Design review of a minibinder against a bacterial lysozyme

The target is a bacterial lysozyme, from a class of enzymes that cut the peptidoglycan of cell walls. The sequence used, which may be one domain of the protein, is: MRKLLFILMVLPFTLNVRAEDPPSMLEKAVSNIKRWEGWHRGKMPYIGFGHRLLPHEKLTENLSEAQADSLLRCDLERCLKVFRKYGKDSLLLSLLGFNVGCYRLIGNGKIPKSRLIQKLESGDRDIYREYISFRCYQGKVIPSIERRRKEEFELFYIP

The site centers on a target loop and the helical residues that follow it, with a second loop alongside. The binder is a helical protein of 65 residues that starts as: MTEEEINEAAIEFFEELELVPEGSLKKYREAPSKEERKKILESLAEQAGYEYDSIYDYIKNKKNF

Structure prediction before any mutation:
Amino acid sequence: MRKLLFILMVLPFTLNVRAEDPPSMLEKAVSNIKRWEGWHRGKMPYIGFGHRLLPHEKLTENLSEAQADSLLRCDLERCLKVFRKYGKDSLLLSLLGFNVGCYRLIGNGKIPKSRLIQKLESGDRDIYREYISFRCYQGKVIPSIERRRKEEFELFYIP
Amino acid sequence: MTEEEINEAAIEFFEELELVPEGSLKKYREAPSKEERKKILESLAEQAGYEYDSIYDYIKNKKNF
Repeated sequence: MRKLLFILMVLPFTLNVRAEDPPSMLEKAVSNIKRWEGWHRGKMPYIGFGHRLLPHEKLTENLSEAQADSLLRCDLERCLKVFRKYGKDSLLLSLLGFNVGCYRLIGNGKIPKSRLIQKLESGDRDIYREYISFRCYQGKVIPSIERRRKEEFELFYIP
Repeated sequence: MTEEEINEAAIEFFEELELVPEGSLKKYREAPSKEERKKILESLAEQAGYEYDSIYDYIKNKKNF
């Protein structure tokens, strides 16, 4: 009884370590996010690899790397659910949505739908120009954000 | 609303969301011609990530409440 519970608690961690296999597109996306976000320190409400703390969450910026990885993966999976209907574009959109917010893209009652999503919904997947337009911070075009957009598109856009 | 009032409201919307530089509306108003104002507006809409006709309709319809 106790030994079986111990084995079950360990197995999920061990099964997720696959250093010899080529990384999946999801694993490449996680690594790409970590590279661009870095470790957030002194940037509340952002912690870890860029997770924005929700009001009910009790975490601090002193979280472990494993906790930060889990939060990143949960946030990315939430974006993937939002963009599920966009098929092979869903991962690329999720990389963008992780950084700028999913409602910034799909809109809601207070925010109009973006040109990027309008094009995709019209069946037009020629979206490079629209994708890299998400390069501003505090009203200014930021070169490093533009480089991030171009890299994300190059690595994750599926023709 | 007039077309120009809608155009200015769109730029104010972009400024409120911090999608374009502060002072963008002033630059729009100070442009020397209608053609230059149109170019500025289209550039701001592109930077903000919106198709302008969609923003025009959004602003126009928002005033009907």

The structures here are computed rather than measured, so every effect on binding is a prediction.

At the start, the binder's F13, Y50, I55 and Y58 gather around P112 in the first target loop, while its E18, P21 and Q47 meet the second loop around G139. Two target arginines, R104 and R115, contact the binder near the end of helix 3. Each variant is made from the working design, the best so far, and compared with it. Substitutions always refer to the binder.

1. P21->S replaces a proline in the loop after helix 1, where it rests against the target's G139. The predicted effect is negative, and the starting design stays. The variant cannot be placed on the target with confidence, so there are no new contacts to read. Proline restricts the backbone and offers a compact nonpolar ring, and the more flexible, polar serine may give up both advantages.

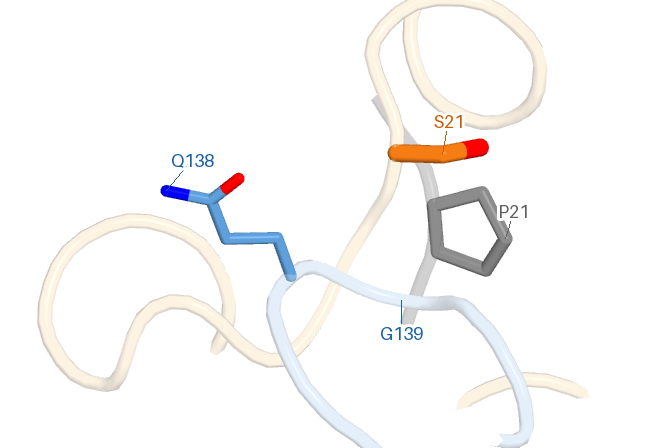
P21->S near the target's Q138 and G139, with the old side chain in gray, the new one in orange and target residues in blue. In every panel, a dashed line is a polar contact in that particular model; a bond that most other predictions lack is treated as absent in the text.

2. A48->W changes a helix 3 alanine whose backbone hydrogen-bonds to the target's R104. This variant is inferior by the score and is set aside. No reliable binding arrangement emerges. A backbone hydrogen bond needs a close approach, and the bulky indole ring probably does not fit where a methyl group sat.

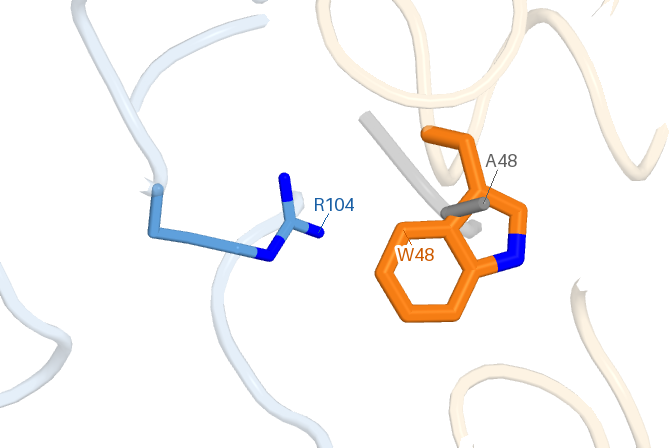
A48->W beside the target's R104, with the variant laid onto the earlier design's pose.

3. G49->N adds a side chain in the loop after helix 3, where glycine makes a backbone-to-backbone hydrogen bond with the target's R115. The predicted effect is positive, and this becomes the working design. N49 keeps that bond and adds hydrogen bonds to the backbone of the target's R115, L116 and E130, along with one to S133 and packing against F134. Elsewhere, the binder's L17 gains contact with the target's I111, and its Q47 loses contact with the target's V141. The likely reason for the gain is that the small amide, both a donor and an acceptor, satisfies polar groups that glycine cannot reach. Asparagine also tolerates many of the turn conformations that glycine adopts.

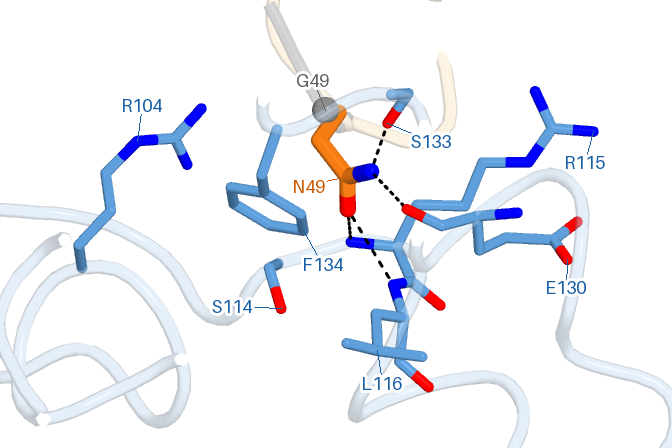
G49->N among the target's R104, S114, R115, L116, E130, S133 and F134.

4. E18->G removes a loop side chain that lies against the target's Q138, at a position whose backbone hydrogen-bonds to that of the target's G139. By the score the result is inferior, so E18 stays. The backbone bond survives, but the Q138 packing is gone, as is the contact between the binder's L17 and the target's I111. The side chain seems to contribute surface of its own, and glycine may also loosen the loop.

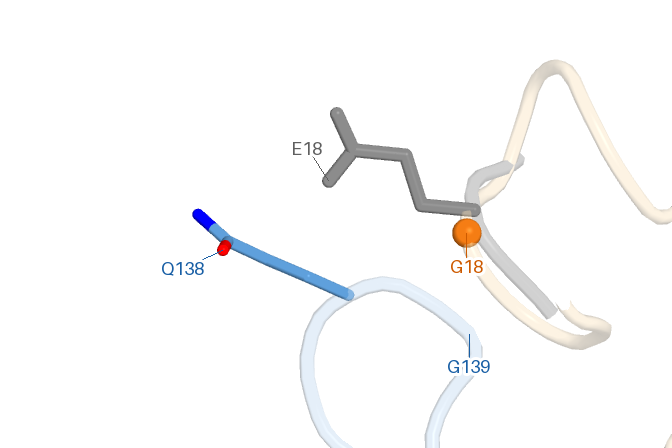
E18->G next to the target's Q138 and G139.

5. Y58->R alters a helix 4 tyrosine that packs against the target's P112 and, in the working design, hydrogen-bonds to the backbone of the target's K110. The predicted effect is strongly negative, and the substitution is dropped. The modeled complex is too uncertain to interpret. Aromatic rings pack well against proline, and arginine probably loses that fit while bringing a positive charge to a loop that already carries two lysines.

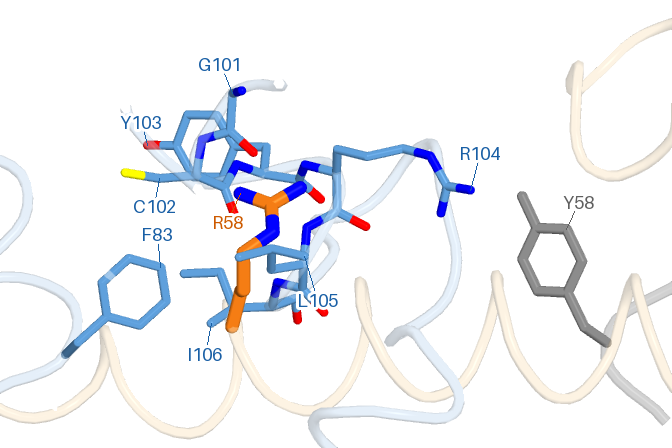
Y58->R laid onto the earlier design's pose, with the target's F83 and G101 through I106 drawn.

6. P21->L puts a larger nonpolar residue in place of the proline that touches the target's G139. It is far inferior by the score, leaving the working design unchanged. As with serine, no trustworthy placement is found. Since a small polar residue and a greasy one both do worse, proline's ring shape or its hold on the loop probably matters more than hydrophobicity alone.

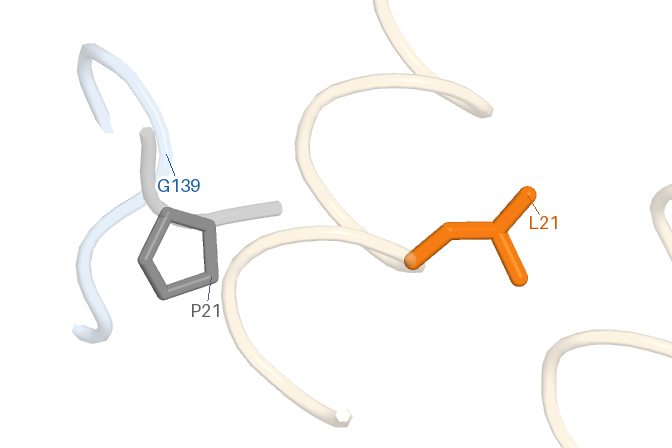
P21->L by the target's G139, with the variant laid onto the earlier design's pose.

7. E46->A/Y50->D changes a helix 3 glutamate that forms a salt bridge with the target's R129, and a loop tyrosine that lies across the target's P112, K113 and S114. Together they have a large negative predicted effect, and neither is kept. The binder no longer has a well-defined position. Losing the broad aromatic contact is a plausible cause, but the salt-bridging acid goes at the same time and the two cannot be separated.

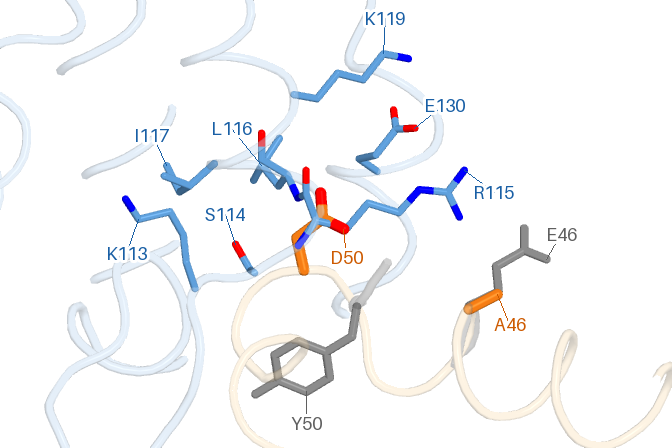
E46->A/Y50->D laid onto the earlier design's pose, with the target's K113 through I117, K119 and E130.

8. L19->I/Y50->N pairs a change at the loop leucine that leans on the target's R104 with another at the tyrosine covering the target's P112 to S114. The pair proves far inferior by the score and is discarded. Again the docking is uncertain. Asparagine is too small to cover what tyrosine does, which points toward position 50, though isoleucine's branching near the backbone could also disturb the loop at position 19.

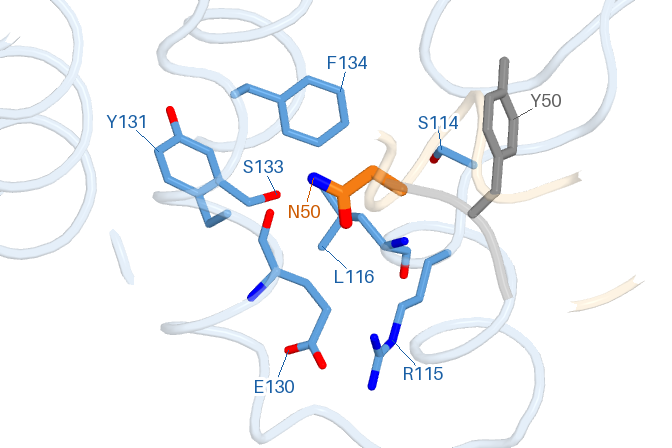
Y50->N laid onto the earlier design's pose, with the target's S114 through L116, E130, Y131, S133 and F134.

9. E42->K/Y58->F reverses a charge on helix 3, at a position with no stable target contact, and removes the hydroxyl from the tyrosine that meets the target's K110 and P112. The variant is superior by the score, and both substitutions enter the working design. F58 loses the hydrogen bond but packs along the target's K110, I111 and P112. K42 still makes no lasting contact, and the binder's L17 loses its packing on the target's I111. Read alongside the arginine result, this suggests that position 58 needs the ring more than the hydroxyl. An indirect contribution from K42 remains possible.

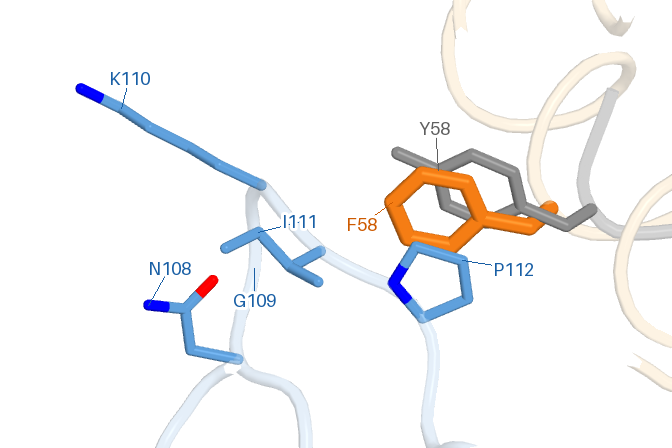
Y58->F along the target's N108, G109, K110, I111 and P112.

10. E46->D/S54->T shortens the acid paired with the target's R129 and adds a methyl group to the helix 4 serine that hydrogen-bonds to the target's Q118. The predicted effect is strongly positive, and both are carried forward. D46 now forms its salt bridge with the target's R115. T54 keeps the hydrogen bond to Q118 and also packs against it, while the binder's Y50 gains a backbone hydrogen bond to R115. A tighter network around R115 and a closer fit at Q118 could each explain the gain, so the credit belongs to the pair.

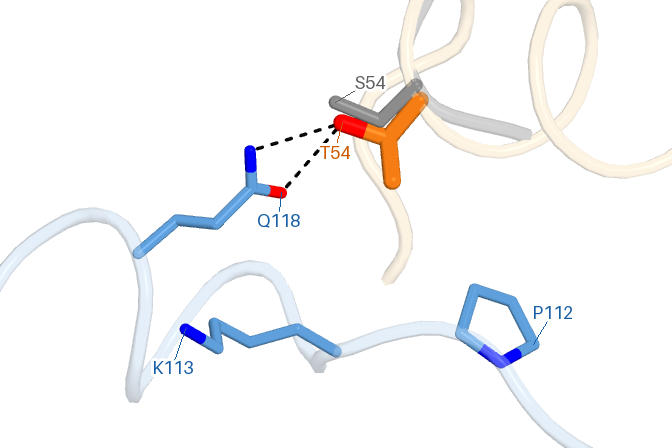
S54->T with the target's P112, K113 and Q118.

11. L17->M/E22->P changes a helix 1 leucine that only grazes the target's I111, and a loop glutamate with no persistent target contact. The predicted effect is neutral, so the working design stands. M17 packs against I111, but the binder's F13, which touches I111 in the working design, no longer does. P22 makes no steady contact either. One nonpolar contact appears simply to replace another.

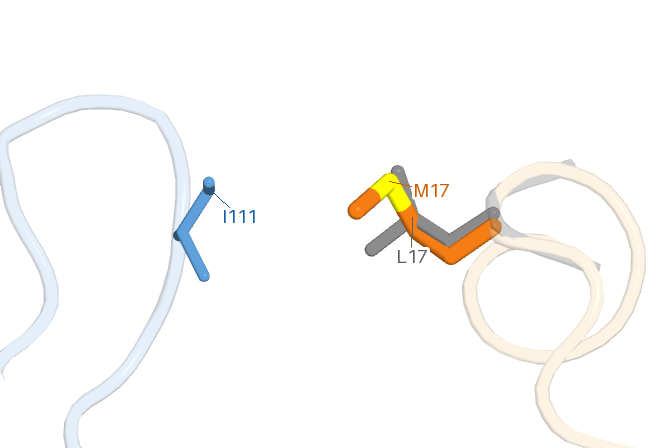
L17->M beside the target's I111.

12. T54->D places an acid where threonine both hydrogen-bonds to and packs against the target's Q118. By the score this is far inferior, and T54 is retained. D54 still makes the hydrogen bond but lacks the packing. The binder's F13 also loses the target's I111, and its F58 loses a contact with the target's G109. Serine, threonine and aspartate all bond to Q118, so that bond alone cannot explain their differences. A small neutral side chain probably fits best, whereas a carboxylate is costly to shield from water and may shift the neighboring contacts.

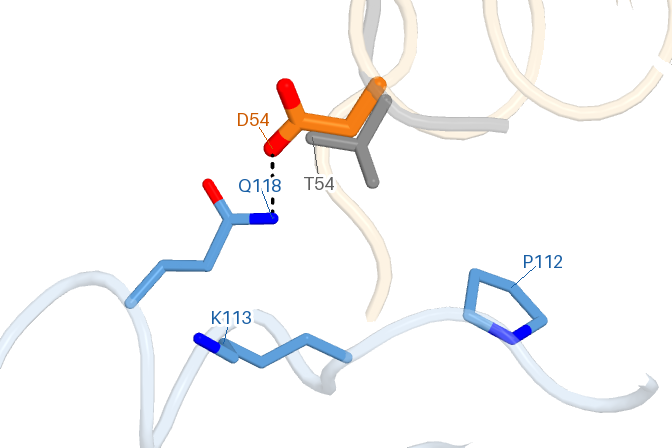
T54->D with the target's P112, K113 and Q118.

13. L17->M is tried alone, again replacing the leucine at the edge of the target's I111. It comes out about level by the score and is not adopted. The same exchange occurs, with M17 gaining I111 as the binder's F13 loses it. This supports the idea of a trade between neighbors and suggests that E22->P had little effect in variant 11.

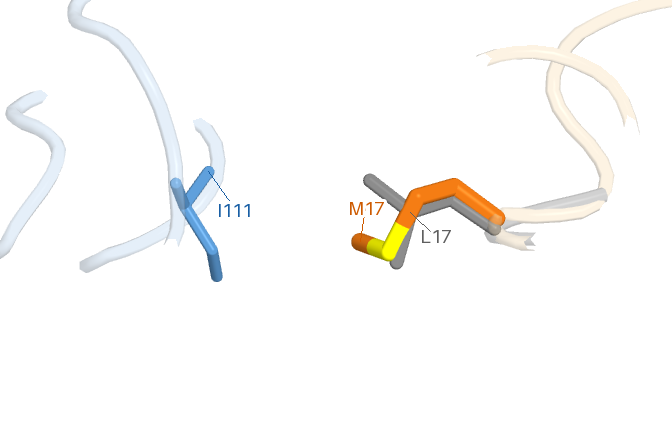
L17->M as a single substitution, with the target's I111.

14. F13->L/Y50->R replaces two aromatic residues. F13, on helix 1, packs against the target's I111 and P112. Y50 covers the target's P112 to S114 and by now hydrogen-bonds to the target's R104 and, through its backbone, to R115. The predicted effect is sharply negative, and both rings stay. The variant finds no dependable position on the target. It probably loses much of the cover over P112, and the new arginine may be repelled by the basic site. Every variant lacking Y50 does far worse, though each also carries a second substitution.

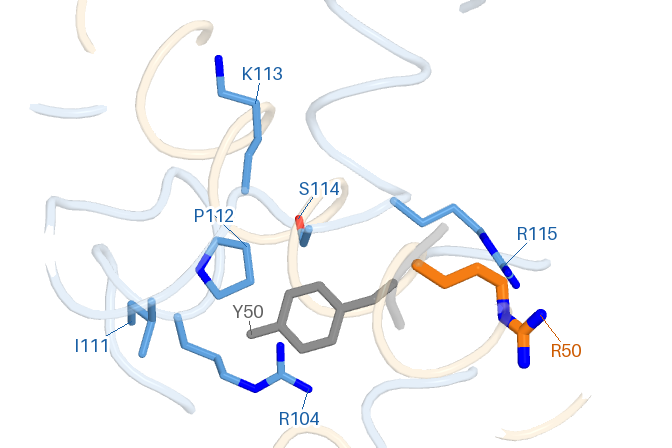
Y50->R laid onto the earlier design's pose, with the target's R104 and I111 through R115.

15. A48->G removes the methyl group from the helix 3 residue whose backbone bonds to the target's R104. The variant is inferior by the score, so alanine remains. The backbone bond persists, and the binder's I55 gains packing on the target's P112 while its F13 loses the target's I111. These small shifts do not clearly explain the result. Glycine may weaken the end of the helix, and with tryptophan also doing worse, the position seems to suit a small helix-forming residue.

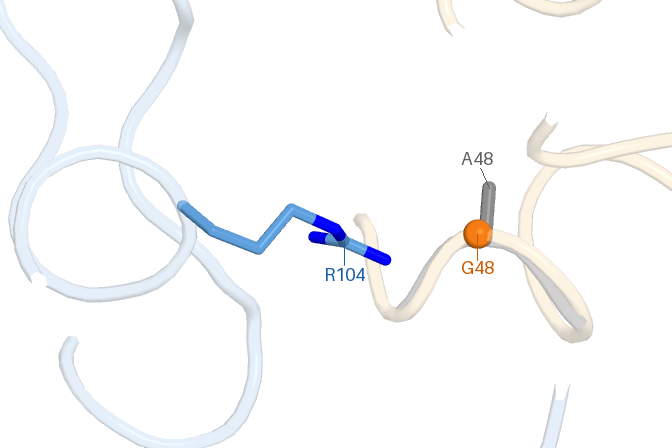
A48->G beside the target's R104.

16. L17->M/I55->L changes the leucine that skims the target's I111 and a helix 4 isoleucine that now only brushes the target's P112. The predicted effect is essentially nil, and neither is taken up. M17 again packs against I111, L55 remains marginal at P112, and the binder's Y50 gains packing on the target's R104. Since L17->M is neutral alone, position 55 appears to accept either of these nonpolar side chains.

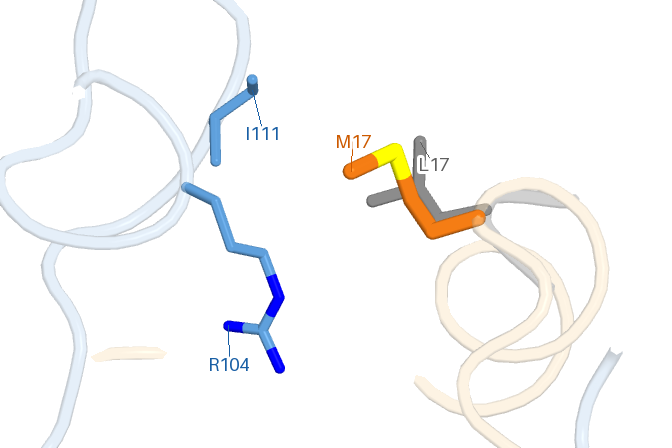
L17->M with the target's R104 and I111.

The best design overall is variant 10, which carries E42->K/E46->D/G49->N/S54->T/Y58->F. It is far superior to the start by the score, and its interface is predicted with confidence. Its sequence is: MTEEEINEAAIEFFEELELVPEGSLKKYREAPSKEERKKILKSLADQANYEYDTIYDFIKNKKNF

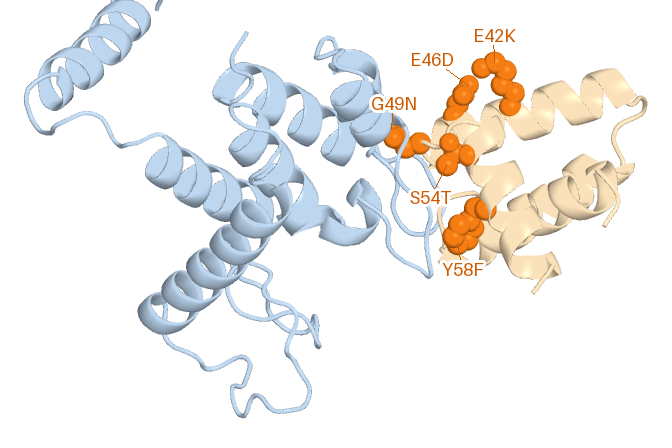
The final complex, with the target in pale blue, the binder in pale orange and the side chains that differ from the start as orange spheres.

The predictions favor a binder that covers the target's loop from G109 to S114 with aromatic rings, supplied here by F13, Y50 and F58 around the target's P112. Beside that patch they favor short polar side chains. The binder's N49 reaches the target's S133 and the backbone of R115, L116 and E130, and its neutral T54 fits against the target's Q118. The binder's D46 and E51 both form salt bridges with the target's R115, although neither contribution is tested alone.

At the target's second loop, the models favor keeping the binder's P21 against G139 and a side chain at position 18 against Q138. The binder's Q47 also contacts that loop and its L19 meets the target's R104, while alanine is the preferred residue of those tried at position 48.

The changes predicted to hurt are replacing P21, bulk at 48, glycine at 18 or 48, aspartate at 54 and arginine at 58. Removing the ring at 50 also looks risky, on the evidence of paired substitutions. Conservative nonpolar swaps at binder positions 17 and 55 appear tolerated but bring no predicted gain.